Mutating a nanobody against Cmr5

The target is Cmr5, a CRISPR type III-B/RAMP module-associated protein from Lentisphaerota, possibly just one domain of it.

Target sequence: MNLEQIRAHNALTATQNPDRRLRGEYVKKIPAMIIQNGLLGAIAFALGKKDNDYKNIFSAVLTHLSSDQIRLNLETQPEALEVFLEALAGESSAVLRAITTETLAYLNYLRRFVAKEE

Starting nanobody, numbered sequentially along the chain: EVQLQASGGGFVQPGGSLRLSCAASGSTLSDYIVGWFRQAPGKEREFVSAITDGSDPESYYADSVKGRFTISRDNSKNTVYLQMNSLRAEDTATYYCAPESDFPEIIDGYYWGQGTQVTVSS

Computed backbone of the complex, before any changes:
Amino acid sequence: MNLEQIRAHNALTATQNPDRRLRGEYVKKIPAMIIQNGLLGAIAFALGKKDNDYKNIFSAVLTHLSSDQIRLNLETQPEALEVFLEALAGESSAVLRAITTETLAYLNYLRRFVAKEE
Amino acid sequence: EVQLQASGGGFVQPGGSLRLSCAASGSTLSDYIVGWFRQAPGKEREFVSAITDGSDPESYYADSVKGRFTISRDNSKNTVYLQMNSLRAEDTATYYCAPESDFPEIIDGYYWGQGTQVTVSS
């Protein structure tokens, strides 16, 4: 599969996960949060929230970034958002930019698939 | 697939106001998050403001423009606006608007959209 197909496949799969409900009203805000505050700031915001709506979206992002067909240039494969945030905080600007670019590209698919399922 | 055109730039004195327009052709803009970005010569491109889609849109602003700039949308005209008040010399830049589908290219530095020049000078 090419990269666009991988993004679309992983986004569709994420909408079908019964343990992590994704809601369009939250997904639609994430790209603007990332552009405004950076990826680190957006994840930190989600971790500070009481409910899981934003956390579920960033967990889907992490699952995408950790997939075998997408490569994180990290020493570990984080399975928790707190560990992911800590790993990103230690990355060079170039690596963080590449991860941010991929996150935004994935979210373009996720947002549309979540809206379609509602 | 949606193509946006920024316009409304010009020369203005410090403390003045301008309104920029971001108009779409060929597609309905109301389904897209729209962002404003700017770049001054020799500086990195920076985020200015964004507005979400839908009937109850949310607005986002860079700290440097909060309280002075207001983003809005008029879906009947398929246009997003950036009202810029209390302009400062530091606001001098080329201003660009883009839909969220172009945000990855903006972060990557490969966005080639046309901009509108805003010059704030005595």

All structures and binding outcomes here are computed predictions, with no measurements behind them.

The first mutant is Y32→E + D108→N, with the starting nanobody as the reference. Y32 in CDR1 grazes target R111 and R112, while D108 in CDR3 rests against target T101 and hydrogen bonds to it. The model says the pair leaves the interface about as strong as before. N108 keeps the hydrogen bond. E32 gains a salt bridge to R112, but binder E100 loses its own, so the changes may cancel. The reference stays.

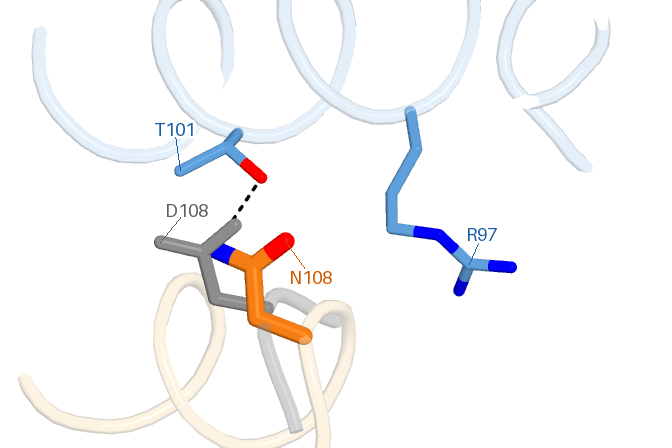
D108→N near target R97 and T101, with the old side chain gray, the new one orange and target residues blue. Each close-up shows one of several predicted models, with close polar atoms joined by dashes; some don't hold up in repeat predictions, and the text doesn't count them.

Next is I33→F + D53→Y + I107→Y. I33 in CDR1 lies against target P31, D53 in CDR2 forms a salt bridge with target R111, and I107 in CDR3 contacts target I35 and T100. What this produces is far weaker predicted binding, with no reliable docking. Aromatic rings may crowd the isoleucine sites, but no single mutation can be blamed.

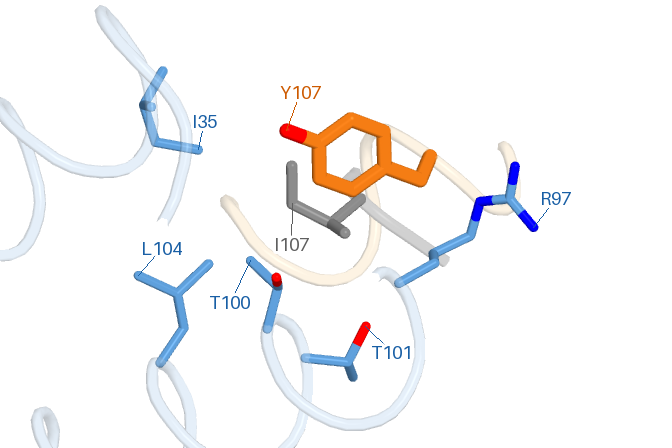
I107→Y laid onto the reference pose, near target I35, T100 and L104.

I33→Q + P104→I + I107→E changes both isoleucines along with the CDR3 proline, which sits against target L104 and A105. Predicted binding after these mutations: greatly reduced. The model cannot place the nanobody with confidence. Putting polar groups on nonpolar contacts could be costly, as could losing proline's grip on the loop shape.

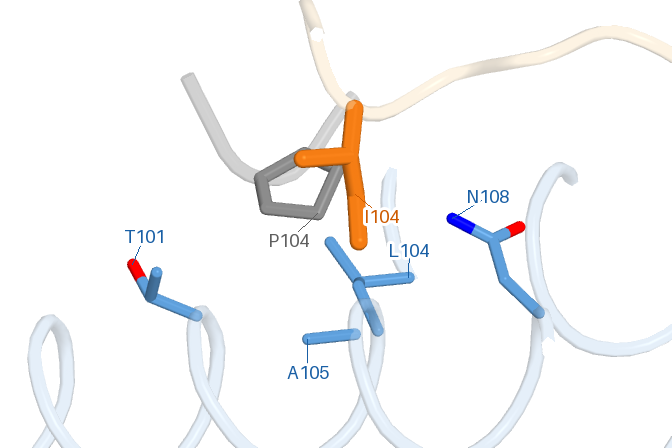
P104→I near target T101, L104, A105 and N108.

Y32→W + E58→Y + P104→Y puts large rings at the light arginine contact, at the proline, and at CDR2's E58, which lies along target K29 and pairs with its charge. Here's what that does: it sharply lowers predicted affinity. No dependable pose emerges. Tyrosine cannot replace the salt bridge, and the added bulk may also matter.

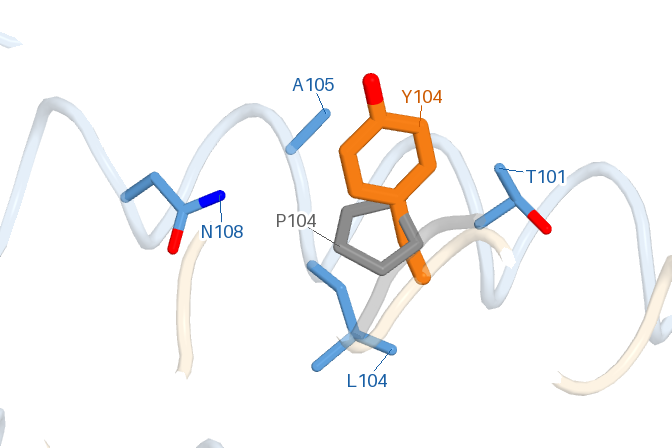
P104→Y laid onto the reference pose, near target L104, A105 and N108.

I33→V + I107→T shrinks the side chains facing target P31 and target I35 and T100, respectively. For this mutant, predicted affinity falls far below the reference, and the binding position is uncertain. Both replacements keep isoleucine's branching, but threonine brings a hydroxyl to a largely nonpolar patch, which is one possible cause.

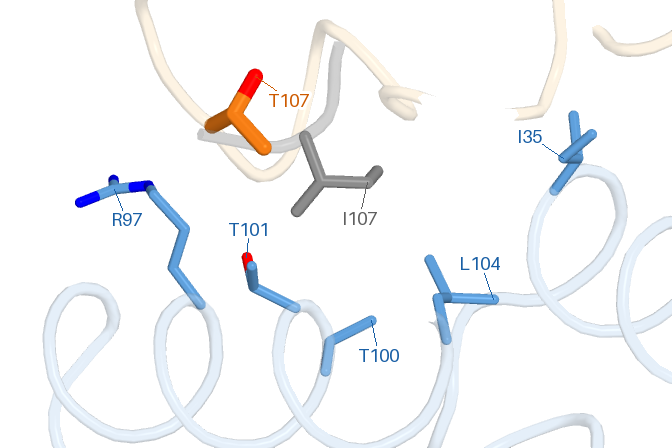
I107→T near target I35, T100 and L104.

D56→K + E100→Y replaces two acids. D56 in CDR2 only brushes target K28, whereas E100 in CDR3 forms salt bridges with target R111 and R112. The model says this greatly weakens the interface, and it offers no convincing complex. Making the binder more positive opposite these basic residues probably works against it.

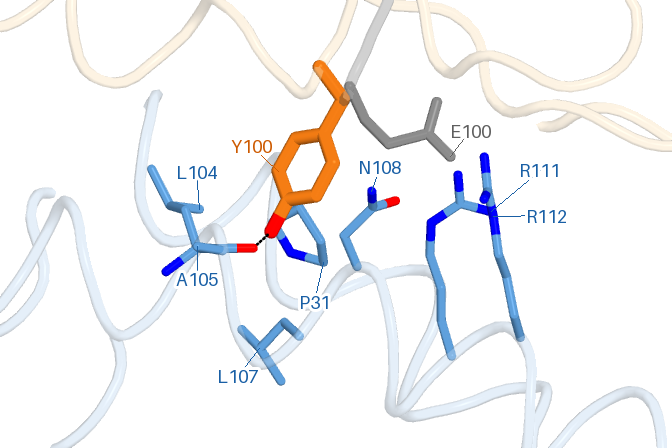
E100→Y near target N108, R111 and R112.

D53→R, on its own, reverses the charge of the aspartate paired with target R111. The result is much weaker predicted binding, without a trustworthy pose. The likely reason is repulsion, since the new arginine would face both R111 and target K28.

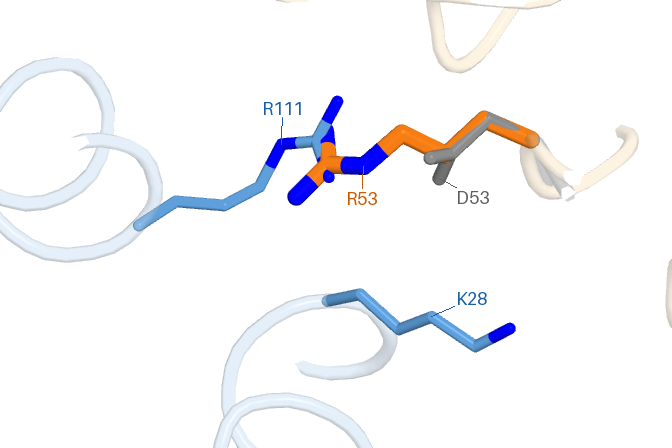
D53→R laid onto the reference pose, near target K28 and R111.

D108→A removes the carboxylate that hydrogen bonds to target T101. Predicted binding after this mutation: improved. Alanine only skims target R97 and T101, so the contacts don't explain the gain. Perhaps a polar group here costs more in lost hydration than its hydrogen bond repays, which would also fit asparagine bringing no evident benefit. This mutant becomes the reference.

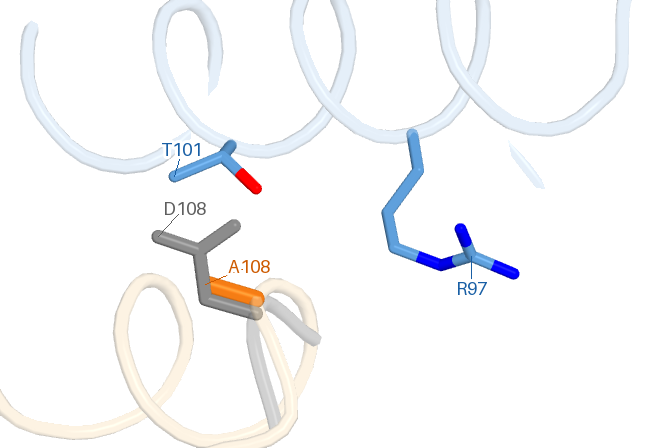
D108→A near target R97 and T101.

E100→K swaps the glutamate that bridges target R111 and R112 for a base. Here's the effect: predicted affinity drops steeply, and the model finds no clear way to dock the binder. Lysine is probably repelled by the arginines. Together with the earlier tyrosine mutant, this suggests that position 100 needs its negative charge.

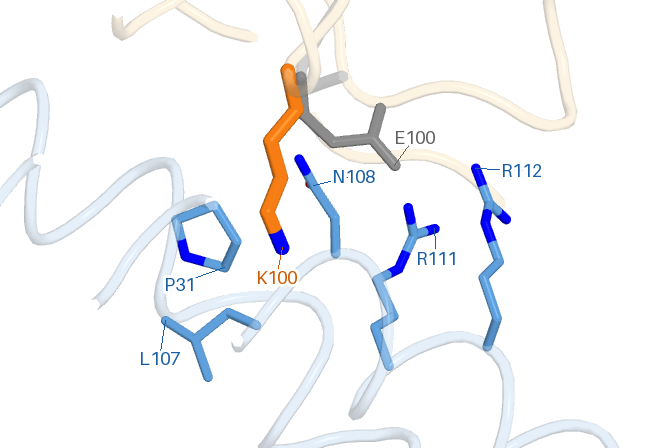
E100→K laid onto the reference pose, near target N108, R111 and R112.

Now take D53→Y + E58→D. In the current reference, D53 has a backbone hydrogen bond with target K28 as well as its R111 salt bridge, and E58 pairs with target K29. For this mutant, predicted affinity stays roughly level. D58 keeps its salt bridge. Y53 retains the backbone bond, lies against K28 and R111, and hydrogen bonds to R111, so it can apparently stand in for the acid. Binder D31 and E100 lose their bonds to target R112, and binder I33 loses touch with R111, which may offset any gain. Neither mutation is kept here.

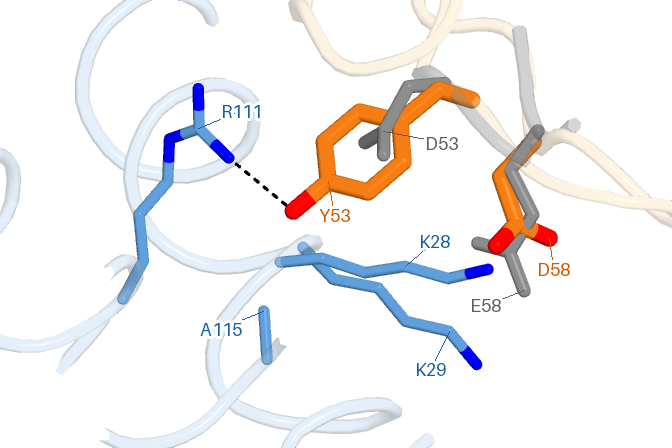
D53→Y and E58→D near target K28, K29 and R111.

D31→E + P104→V + I107→P alters CDR1 and CDR3. The backbone at D31 hydrogen bonds with target R111 and R112, P104 meets target L104 and A105, and I107 now contacts target I35, T100 and L104. The model says the interface becomes far weaker, with no settled pose. Removing one proline and adding another could reshape CDR3, though D31→E may contribute too.

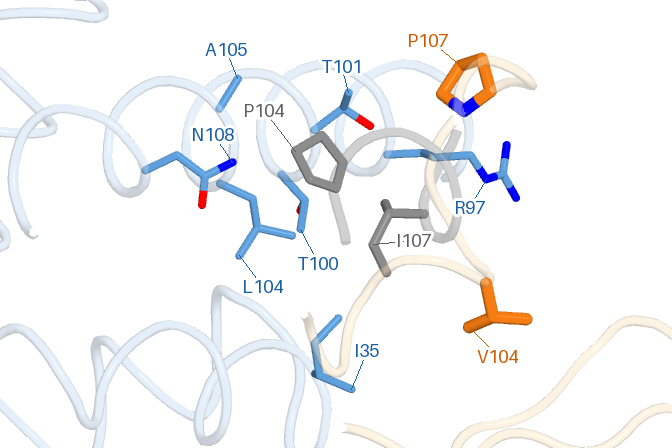
I107→P and P104→V laid onto the reference pose, near target I35, T100, L104 and A105.

L29→I + D53→Y + I107→V combines a CDR1 position that has no lasting target contact with the aspartate at target K28 and R111 and the isoleucine at target I35, T100 and L104. What this gives is tighter predicted binding. I29 still stays clear of the target. Y53 lies along K28, keeps the backbone bond and hydrogen bonds to R111. V107 gives up I35 but holds T100 and L104. Elsewhere, binder I33 shifts its contact from target R111 to A32, and binder D31 and E100 lose their bonds to target R112. The binder may be seating a little better, but the credit can't be divided. All three mutations enter the reference.

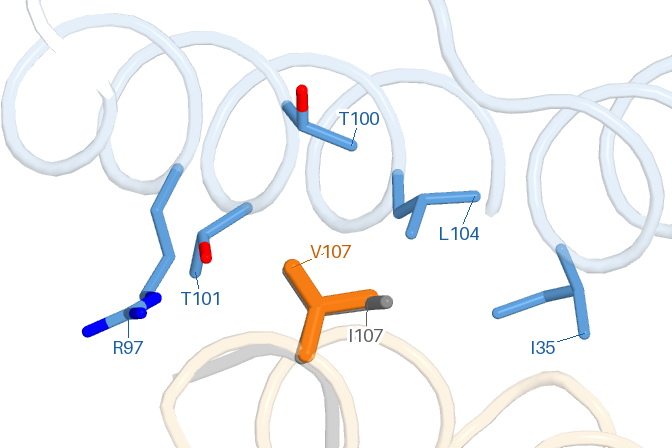
I107→V near target I35, T100 and L104.

E58→Y + V107→K replaces the partner of target K29 and the valine against target T100 and L104. Predicted binding after this pair: sharply reduced, with no credible placement. Losing the salt bridge and pushing a charge into a nonpolar contact are both plausible causes.

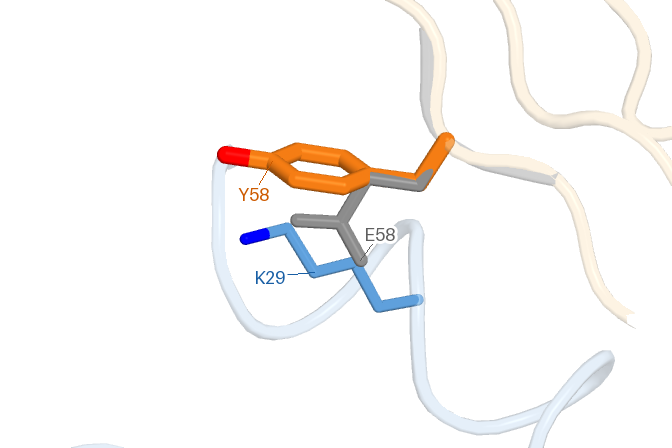
E58→Y laid onto the reference pose, near target K29.

I33→L + S55→Y + S101→G touches all three loops. I33 contacts target P31 and A32, S55 in CDR2 has no persistent target contact, and S101 in CDR3 has a backbone hydrogen bond with target N108. Here's what the combination does: it lowers predicted affinity a great deal. L33 keeps P31 but loses A32, neither Y55 nor G101 holds on to the target, and binder framework residue Y60 loses target M33. Glycine may loosen CDR3, and leucine may fit less well, but their effects aren't separated.

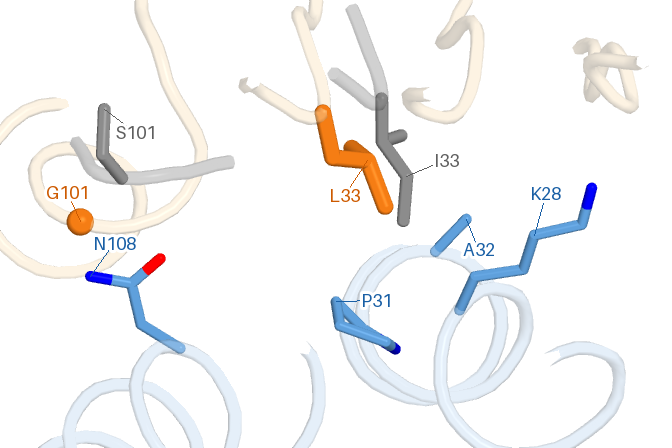
I33→L and S101→G near target P31, A32 and N108.

E58→D alone shortens the acid that lies along target K29 and pairs with it. For this mutant, predicted affinity is about level with the reference. Aspartate keeps the salt bridge while losing the packing, which suggests that charge matters more here than length. E58 stays.

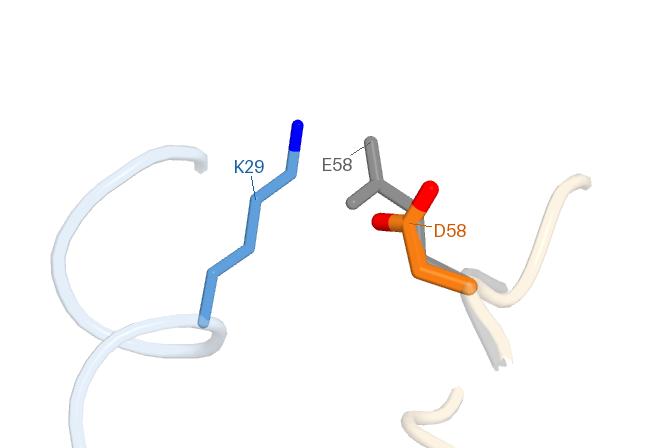
E58→D near target K29.

I33→T + S55→D changes the isoleucine against target P31 and A32 and the serine that makes no stable contact. The model says this strengthens the interface. T33 only grazes target K28 and A32, and D55 has no steady partner, so direct contacts don't account for it. Extra negative charge may suit this basic surface, or threonine may ease crowding. Both mutations go into the reference.

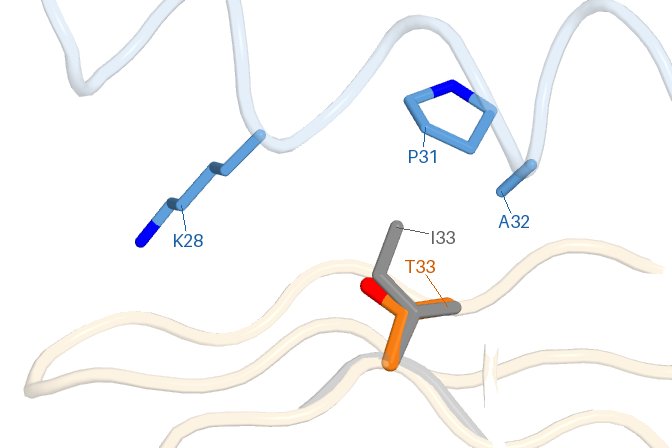
I33→T near target K28, P31 and A32.

F103→E + P104→H + V107→L reworks CDR3. F103 sits against target P31, I35 and L104, P104 against target L104 and A105, and V107 against target T100 and L104. What comes out is far weaker predicted binding, with no pose the model trusts. Replacing a well-packed ring with a charge is an obvious suspect, though the other mutations could also disturb the loop. The reference is unchanged.

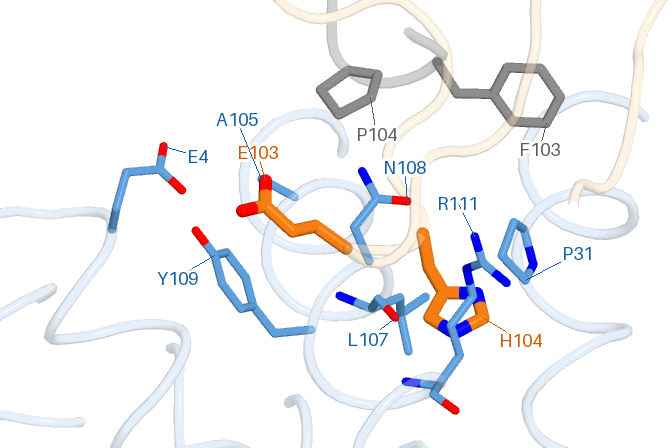
P104→H and F103→E laid onto the reference pose, near target P31, A105, N108 and R111.

The best design overall carries L29→I + I33→T + D53→Y + S55→D + I107→V + D108→A. Its modelled interface is confident, and it is predicted to bind far better than the starting nanobody.

Final sequence: EVQLQASGGGFVQPGGSLRLSCAASGSTISDYTVGWFRQAPGKEREFVSAITYGDDPESYYADSVKGRFTISRDNSKNTVYLQMNSLRAEDTATYYCAPESDFPEIVAGYYWGQGTQVTVSS

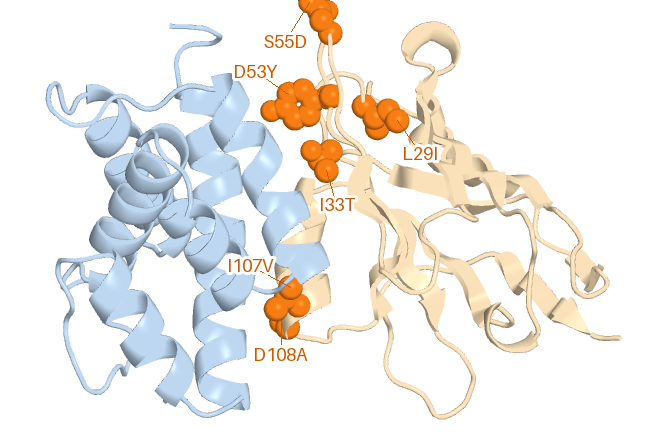
The whole final complex, with the target pale blue, the binder pale orange and the side chains that differ from the start as orange spheres.

On this helical face of Cmr5, the predictions favor a nonpolar core. Binder F103, P104 and V107 cover target P31, I35, T100, L104 and A105. Binder framework residues F37, F47 and Y60, never mutated here, together cover target A32, M33, I35 and Q36, with the Y61 backbone hydrogen bonding to Q36. A compact hydrophobic side chain, valine or isoleucine, suits binder position 107. Mutants with a polar, charged or bulky residue there, or without P104, all fare much worse in the model, though always alongside other mutations.

Around that core, the predictions favor acids and hydrogen bond partners for the target's basic residues. Binder E100 pairs with target R111, binder D31 and Y32 engage target R112, and either glutamate or aspartate at binder 58 serves target K29. Binder 53 accepts aspartate or tyrosine beside target K28 and R111. Alanine is preferred to aspartate at binder 108, and the best design has a small threonine at 33, although that mutation is never tested alone. The clearest thing to avoid is positive charge at binder 53 or 100, where a single such mutation is enough to cause a large predicted loss of binding.